The target is shikimate kinase from Alphaproteobacteria.

Target sequence: MSHNFEIQHKKPIALVGLMGAGKTTIGKKLSEYLTIDFFDTDEEIEKTIGKKIPSIFSTFGEKTFREYEKKVIKTIFSGRPAVVATGGGAFMDADTRALINNTGTSIWIKADLETLVQRIDEDGTRPLLKKQQKREVLEHLISERYPIYSKADITVISKIEPIEKTLQRLISALEKGSVR

Starting binder: MSEEEKELVKFLNALLKSFSKKKGAKEATKESVAYFRFLKWSSKAFIEMLSKIPDDLADKVIEEFKEKNQ

Predicted complex (target, then binder):
């Protein structure tokens, strides 16, 4: 990739897609490559409110959490160019989607079911859901959300492979989108 | 009840309110609420918090919620 690409990108970039698609990992590497800031919307919500997300949800509810999520994205998109890893539900909101697509570049990090199943982490001593239940949930989310994620400006396939290959496809897609 | 357990109970009740709007309170179990929350998943922090709730505590909270929200 050329130095000229890094200098030319002046808009915020939002990564959208399901949990397990690799948004945070890819996003951090992309921000390093472009030499711009990286934000995770969940972390920014916590900073803004001064509470951890479970506490925000417990105290204020899901509707209020989504309102803060929308505000945080708006604030990031009003600032200097950055790469933003969004929560899986953020792009589902029509106002948030319009903001992202009108003022920046949206990139869907698309993974297939098998890739998502392999990547969903089972940290802790006891899993809440069995592997089959996780698969069923992911199938439902794909059916519900992929039509909306497809409204992103760019789609990049995430596979079980070295992350650098996914990053190279992403960078290549961004170079095409920056052509005058 | 410890402060950590109070926060877990508060979190589970918030999930139950959200679940009940879509699925009905009588359908609530630790598993069905986890399944529903996984569908609505917005952050890794929700998975971690749910995983910390002991089953017997969750059962008590869910049964109390069901009684209040017949």
């Amino acid at each position: 990739m050329s130095h000229n690409f890094e200098i030319q990108h002046k808009k915020p970039i939002a990564l959208v897609g399901l949990m397990g698609a690799g948004k945070t990992t890819i996003g951090k590497k992309l921000s390093e490559y472009l030499t711009i800031d990286f934000f995770d919307t969940d972390e920014e919500i916590e900073k803004t409110i001064g509470k951890k997300i479970p506490s925000i949800f417990s105290t204020f509810g899901e509707k209020t959490f989504r309102e803060y999520e929308k505000k945080v994205i708006k604030t990031i998109f009003s600032g200097r160019p950055a790469v933003v890893a969004t929560g899986g539900g953020a792009f589902m909101d029509a106002d948030t989607r319009a903001l992202i697509n009108n003022t920046g570049t949206s990139i869907w990090i698309k993974a297939d079911l098998e890739t998502l199943v392999q990547r969903i982490d089972e940290d802790g001593t006891r899993p809440l859901l069995k592997k089959q239940q996780k698969r069923e949930v992911l199938e439902h989310l794909i059916s519900e959300r992929y039509p909306i994620y497809s409204k992103a400006d760019i789609t990049v396939i995430s596979k079980i492979e070295p992350i650098e290959k996914t990053l190279q496809r992403l960078i290549s897609a961004l170079e095409k989108g920056s052509v005058r | 009840m410890s402060e950590e357990e109070k926060e877990l109970v508060k979190f589970l009740n918030a999930l139950l309110k959200s679940f009940s709007k879509k699925k009905g309170a009588k359908e609530a179990t630790k598993e069905s609420v986890a399944y529903f929350r996984f569908l609505k998943w917005s952050s890794k922090a929700f998975i971690e918090m749910l995983s910390k709730i002991p089953d017997d505590l969750a059962d008590k909270v869910i049964e109390e919620f069901k009684e209040k929200n017949q």

All structures and effects on binding described here are computed predictions, not measurements.

Ala45Phe + Leu50Tyr vs. the starting binder: predicted weaker. Both positions lie in the binder's third helix, where Ala45 rests against the target's Pro54 and Leu50 against its Leu128. The mutant has no reliable docked structure. A phenyl ring may not fit where a methyl group sat, but this pair cannot tell us which change is responsible.

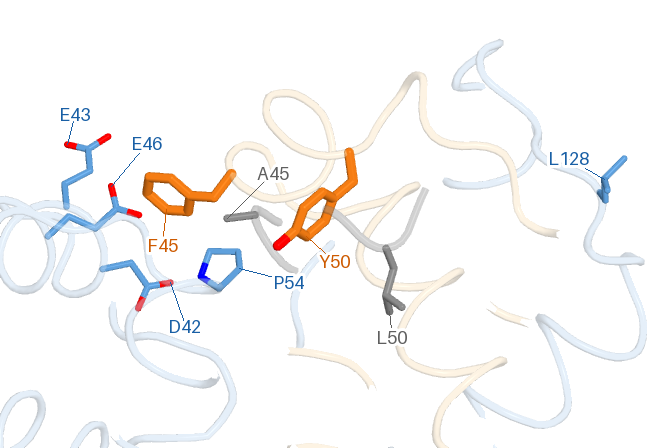
Ala45Phe + Leu50Tyr near the target's Asp42, Pro54 and Leu128, with old side chains gray, new ones orange and target residues blue. Dashes in these pictures mark polar contacts in a single prediction; the text goes by what most predictions agree on, which may be fewer bonds.

The Leu15Tyr + Ala45Asp variant is predicted to lose affinity. Leu15, in the first helix, normally lies against the target's Phe57. Placing a hydroxyl there and a charge beside the target's Pro54 could spoil either nonpolar contact, though the modelled complex is too uncertain to say. The starting binder remains the incumbent.

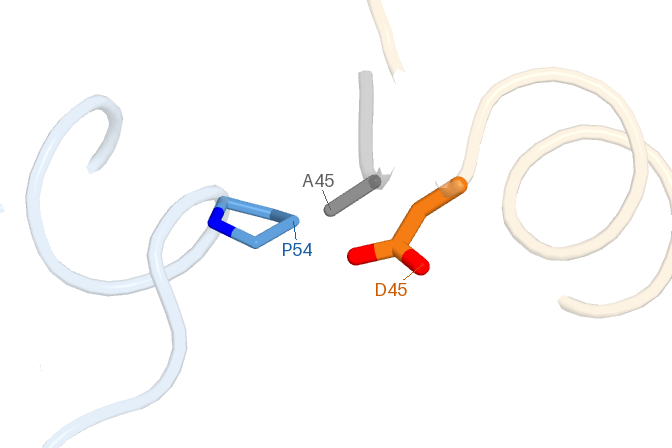
Ala45Asp overlaid on the earlier pose, with the target's Pro54.

The binder bearing Ser42Gln + Phe46Met + Ile47Met is predicted to outperform the incumbent. Ser42, in the loop between the second and third helices, touched the target's Phe65. Glutamine instead reaches Leu18, Met19 and Leu141 and hydrogen-bonds to the Met19 backbone. Met46 keeps the phenylalanine's contacts with the target's Ile53 and Phe57 and adds Pro54, while position 47 swaps a glancing contact with Leu128 for one with Met19. The binder's Ser51 also settles against the target's Arg126. The new hydrogen bond is an attractive explanation, but the changes arrive together, and all are carried forward.

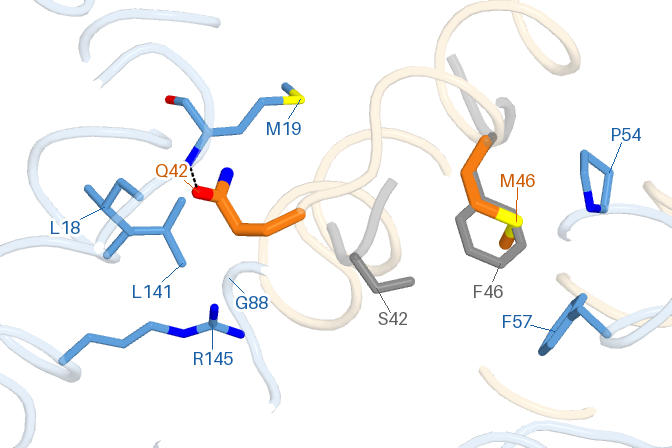
Ser42Gln + Phe46Met, with target residues including Leu18, Met19, Pro54, Phe57 and Leu141.

Lys40Arg + Gln42Val vs. the incumbent: predicted much weaker, with no dependable pose. Lys40, at the end of the second helix, forms a salt bridge with the target's Glu62 and a backbone hydrogen bond to Arg145. Arginine preserves the charge but alters its geometry, and valine has neither glutamine's reach nor its amide for bonding to the target's Met19. Either could be costly.

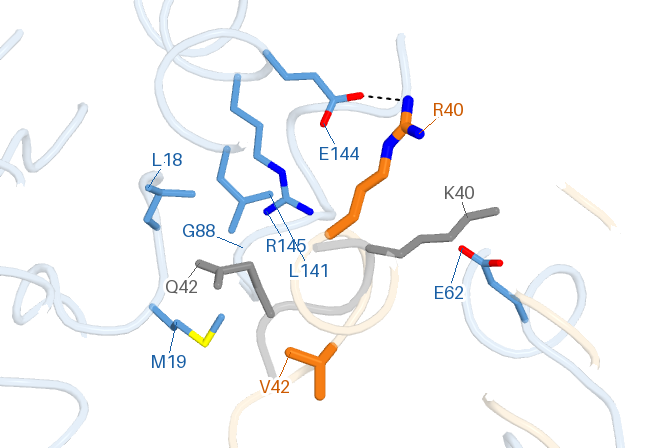
Lys40Arg + Gln42Val, with target residues including Met19, Glu62, Leu141 and Arg145.

The Ser51Trp variant is predicted to lose a great deal of affinity. This single change replaces a small third-helix residue lying against the target's Arg126, and the binder no longer docks convincingly. Tryptophan can stack on arginine, but I suspect there is no room for it beside this target loop.

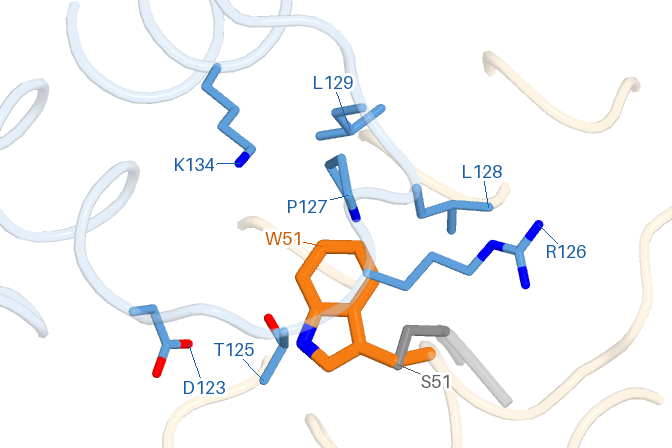
Ser51Trp overlaid on the earlier pose, with the target's Asp123, Arg126, Leu128 and nearby residues.

The binder bearing Lys40Leu is predicted to underperform the incumbent. No trustworthy complex emerges, but leucine cannot form a salt bridge with the target's Glu62, which is the likely cost. Since the arginine mutant also lost, albeit with a second change, lysine is the only supported choice here.

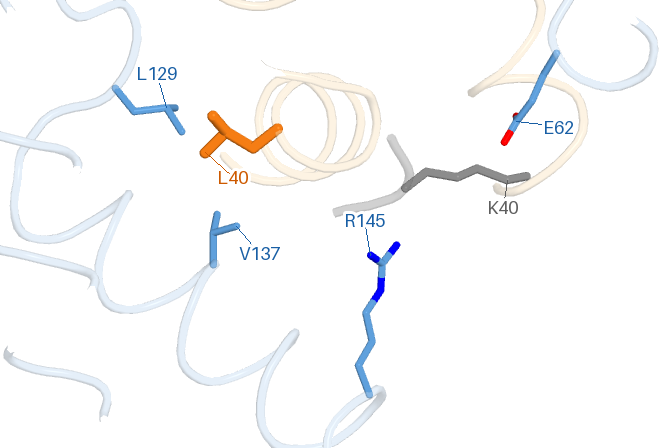
Lys40Leu overlaid on the earlier pose, with target residues including Glu62 and Arg145.

Ser43Asn + Leu50Tyr vs. the incumbent: predicted stronger, and both are kept. The loop residue Ser43 only grazed the target's Met19, Asp42 and Ile53, whereas asparagine hydrogen-bonds to Asp42, a natural partner for its amide. Tyr50 lies against the target's Leu128 as leucine did, and the binder's Phe38 loses contact with Met19. The hydrogen bond plausibly drives the gain. Tyrosine is evidently tolerated in this background, which shifts suspicion for the first mutant toward Ala45Phe.

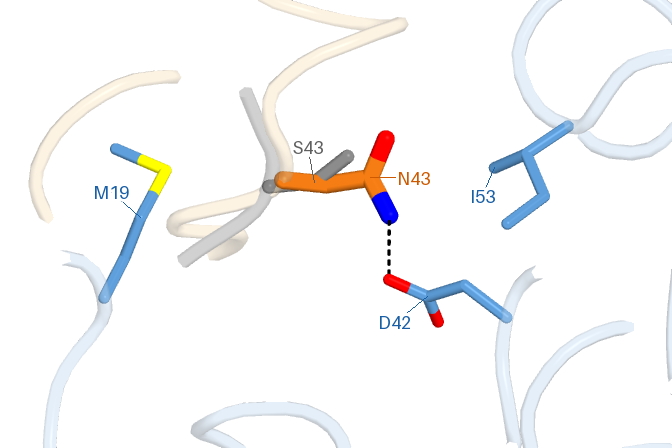
Ser43Asn, with the target's Met19, Asp42 and Ile53.

The Tyr35Ile + Phe38Met variant is predicted to gain affinity and becomes the incumbent. Both changes are in the second helix. Ile35 retains the contact with the target's Val137 and adds Leu129, while Met38 keeps Val137 and trades Leu129 for Leu138. Elsewhere, the binder's Met47 picks up the target's Glu122, and Lys40 loses its backbone bond to Arg145. Slimmer side chains may fit this aliphatic patch better than aromatic rings, although neither change is tested alone.

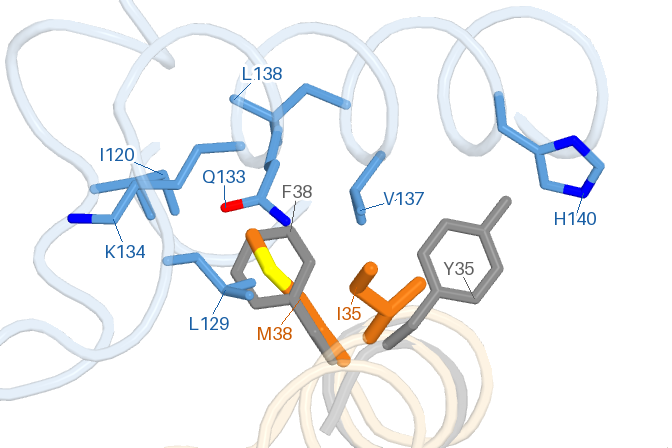
Tyr35Ile + Phe38Met, with target residues including Leu129, Val137 and Leu138.

The binder bearing Glu31Leu + Ala45Met is predicted to fall far short of the incumbent, and its placement is uncertain. Glu31, in the second helix, only brushes the target's Leu128 and Leu129, so its contacts offer little explanation. Ala45 has now been replaced by aromatic, acidic and flexible nonpolar residues, always in losing mutants. Space against the target's Pro54 is probably tight, though each of those mutants carries another change.

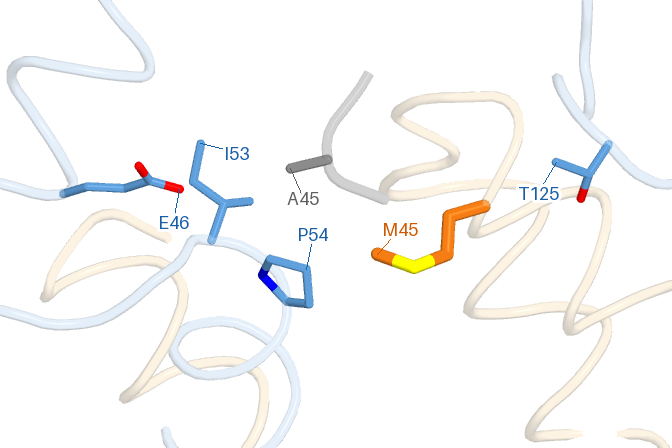
Ala45Met overlaid on the earlier pose, with target residues including Ile53 and Pro54.

Lys10Glu + Pro54Lys vs. the incumbent: predicted much weaker, without a credible binding mode. Lys10, in the first helix, lies against the target's Ser58 and hydrogen-bonds to Thr59. Glutamate shortens that side chain and reverses its charge. The binder's own Pro54 has no persistent target contact, but it may shape the loop after the third helix.

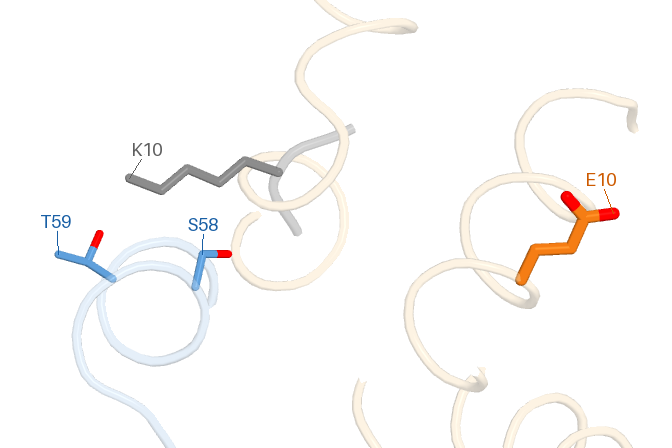
Lys10Glu overlaid on the earlier pose, with the target's Ser58 and Thr59.

The Lys10Gln + Met47Tyr + Pro54Arg variant is also predicted to lose much of its affinity, with no well-defined complex. Glutamine may not reproduce the lysine's bond to the target's Thr59, and tyrosine puts a rigid ring where methionine fitted against its Met19 and Glu122. Both this mutant and the previous one remove the binder's Lys10 and Pro54, so their roles remain entangled.

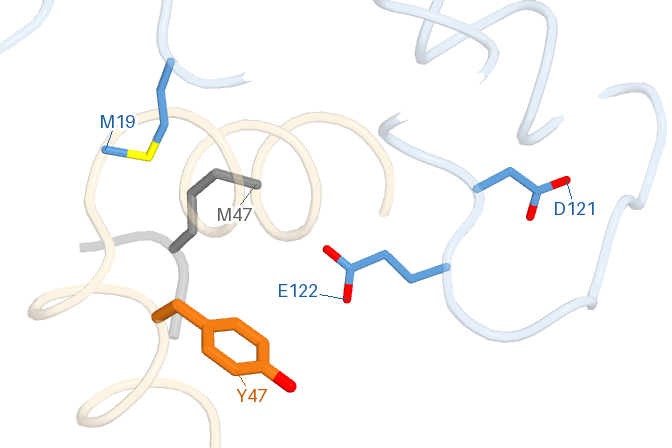
Met47Tyr, with the target's Met19, Asp121 and Glu122.

The binder bearing Met46Arg + Met49Ser + Ser51Ala is predicted to underperform the incumbent by a wide margin. No reliable pose is found for these third-helix changes. Arginine brings a charge to the target's hydrophobic Ile53, Pro54 and Phe57, and serine is probably too short to cover Pro54 as Met49 does. Ser51 now only skims the target's Asp123 and Arg126, so the methionines seem the likelier losses.

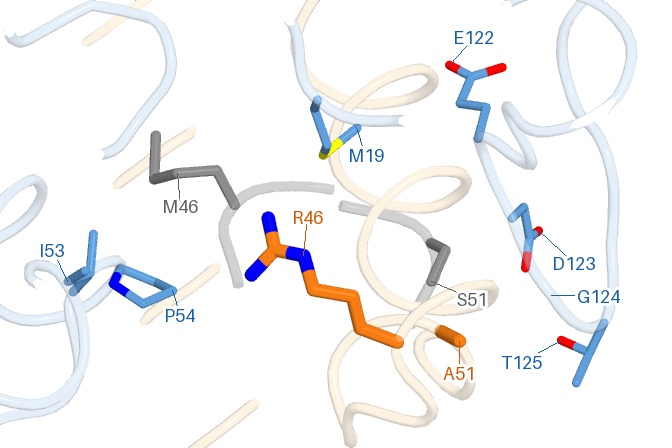
Met46Arg + Ser51Ala overlaid on the earlier pose, with target residues including Ile53, Pro54 and Asp123.

Tyr50Glu vs. the incumbent: predicted stronger, and the change is kept. Tyrosine lay against the target's Leu128, yet glutamate makes no lasting target contact at all. Meanwhile the binder's Trp41 gains the target's Phe65, and Met47 lets go of Glu122. The contacts do not clearly explain the gain, though a small reseating of the binder is possible. Packing from position 50 appears dispensable.

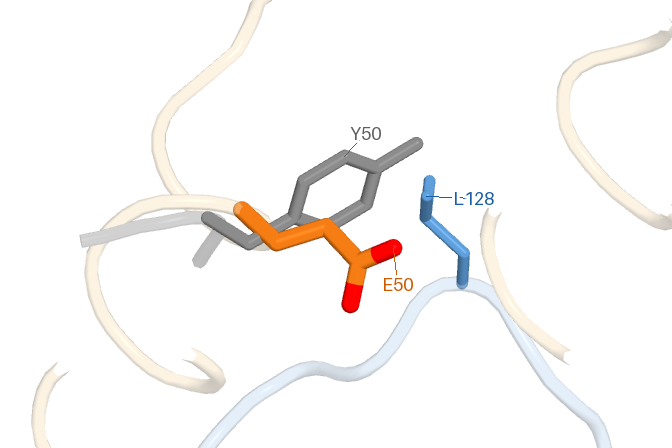
Tyr50Glu, with the target's Leu128.

The Glu31Ala + Met46Ile variant is predicted to suffer a large loss of affinity and cannot be placed with confidence. In the incumbent, Glu31 now hydrogen-bonds to the target's Gln133, which an alanine side chain cannot do. Isoleucine stays hydrophobic, but it branches near the backbone and may not span the target's Ile53, Pro54 and Phe57 as methionine does. Either change, or both, could be responsible.

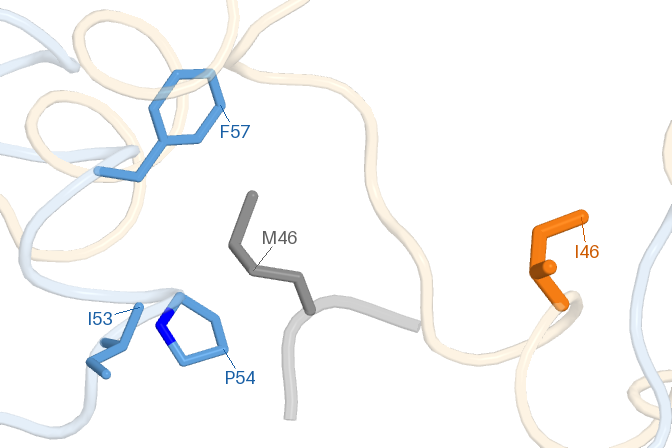
Met46Ile overlaid on the earlier pose, with the target's Ile53, Pro54 and Phe57.

The binder bearing Phe11Asn is predicted to do far worse than the incumbent. Phe11, in the first helix, covers the target's Pro54 and Phe57, and with asparagine there the binder has no convincing pose. A small polar amide presumably cannot replace the ring's hydrophobic surface. Because the change stands alone, it is good evidence that this position matters.

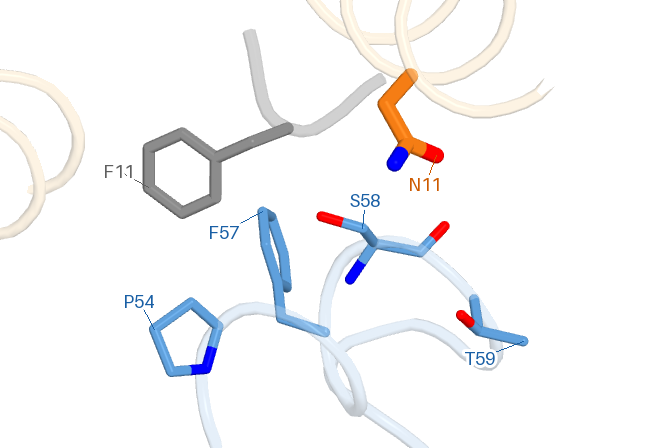
Phe11Asn overlaid on the earlier pose, with the target's Pro54, Phe57, Ser58 and Thr59.

The best design overall is therefore the Tyr50Glu mutant, which differs from the start by Tyr35Ile + Phe38Met + Ser42Gln + Ser43Asn + Phe46Met + Ile47Met + Leu50Glu. It is predicted to bind far better than the starting binder, through a confidently modelled interface.

Final binder: MSEEEKELVKFLNALLKSFSKKKGAKEATKESVAIFRMLKWQNKAMMEMESKIPDDLADKVIEEFKEKNQ

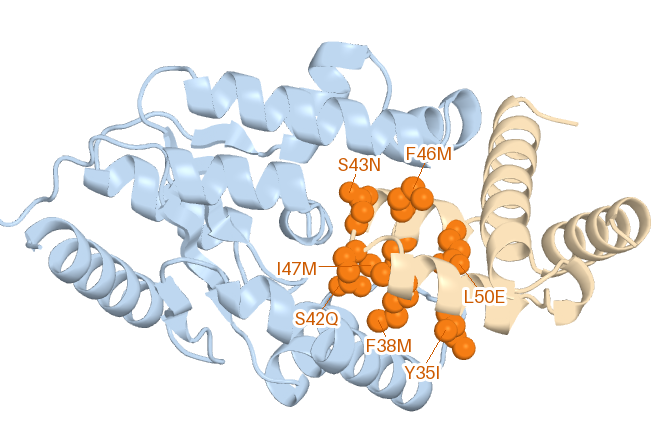
The final complex, with the target pale blue, the binder pale orange and side chains that differ from the start as orange spheres.

The predictions favor nonpolar cover for two patches on this target. Its Ile53, Pro54 and Phe57 are served by the binder's Phe11, Ala14, Leu15, Trp41, Met46 and Met49, with a small Ala45 alongside. Its surface from Leu128 to Leu141 suits the aliphatic Ala34, Ile35, Met38 and Leu39.

Around these patches, the predictions favor specific polar pairs: the binder's Lys40 with the target's Glu62, Gln42 with the Met19 backbone, Asn43 with Asp42, Lys10 with Thr59 and Glu31 with Gln133. Met47 adds nonpolar contact with the target's Met19, while position 50 does best as a glutamate that stays clear of the target.

Single changes argue most directly against a small polar residue at binder position 11, a nonpolar one at 40 and a bulky one at 51. Combined changes suggest, less firmly, that one should avoid enlarging Ala45, putting a charged or β-branched residue at 46, or replacing the binder's Lys10 and Pro54 together.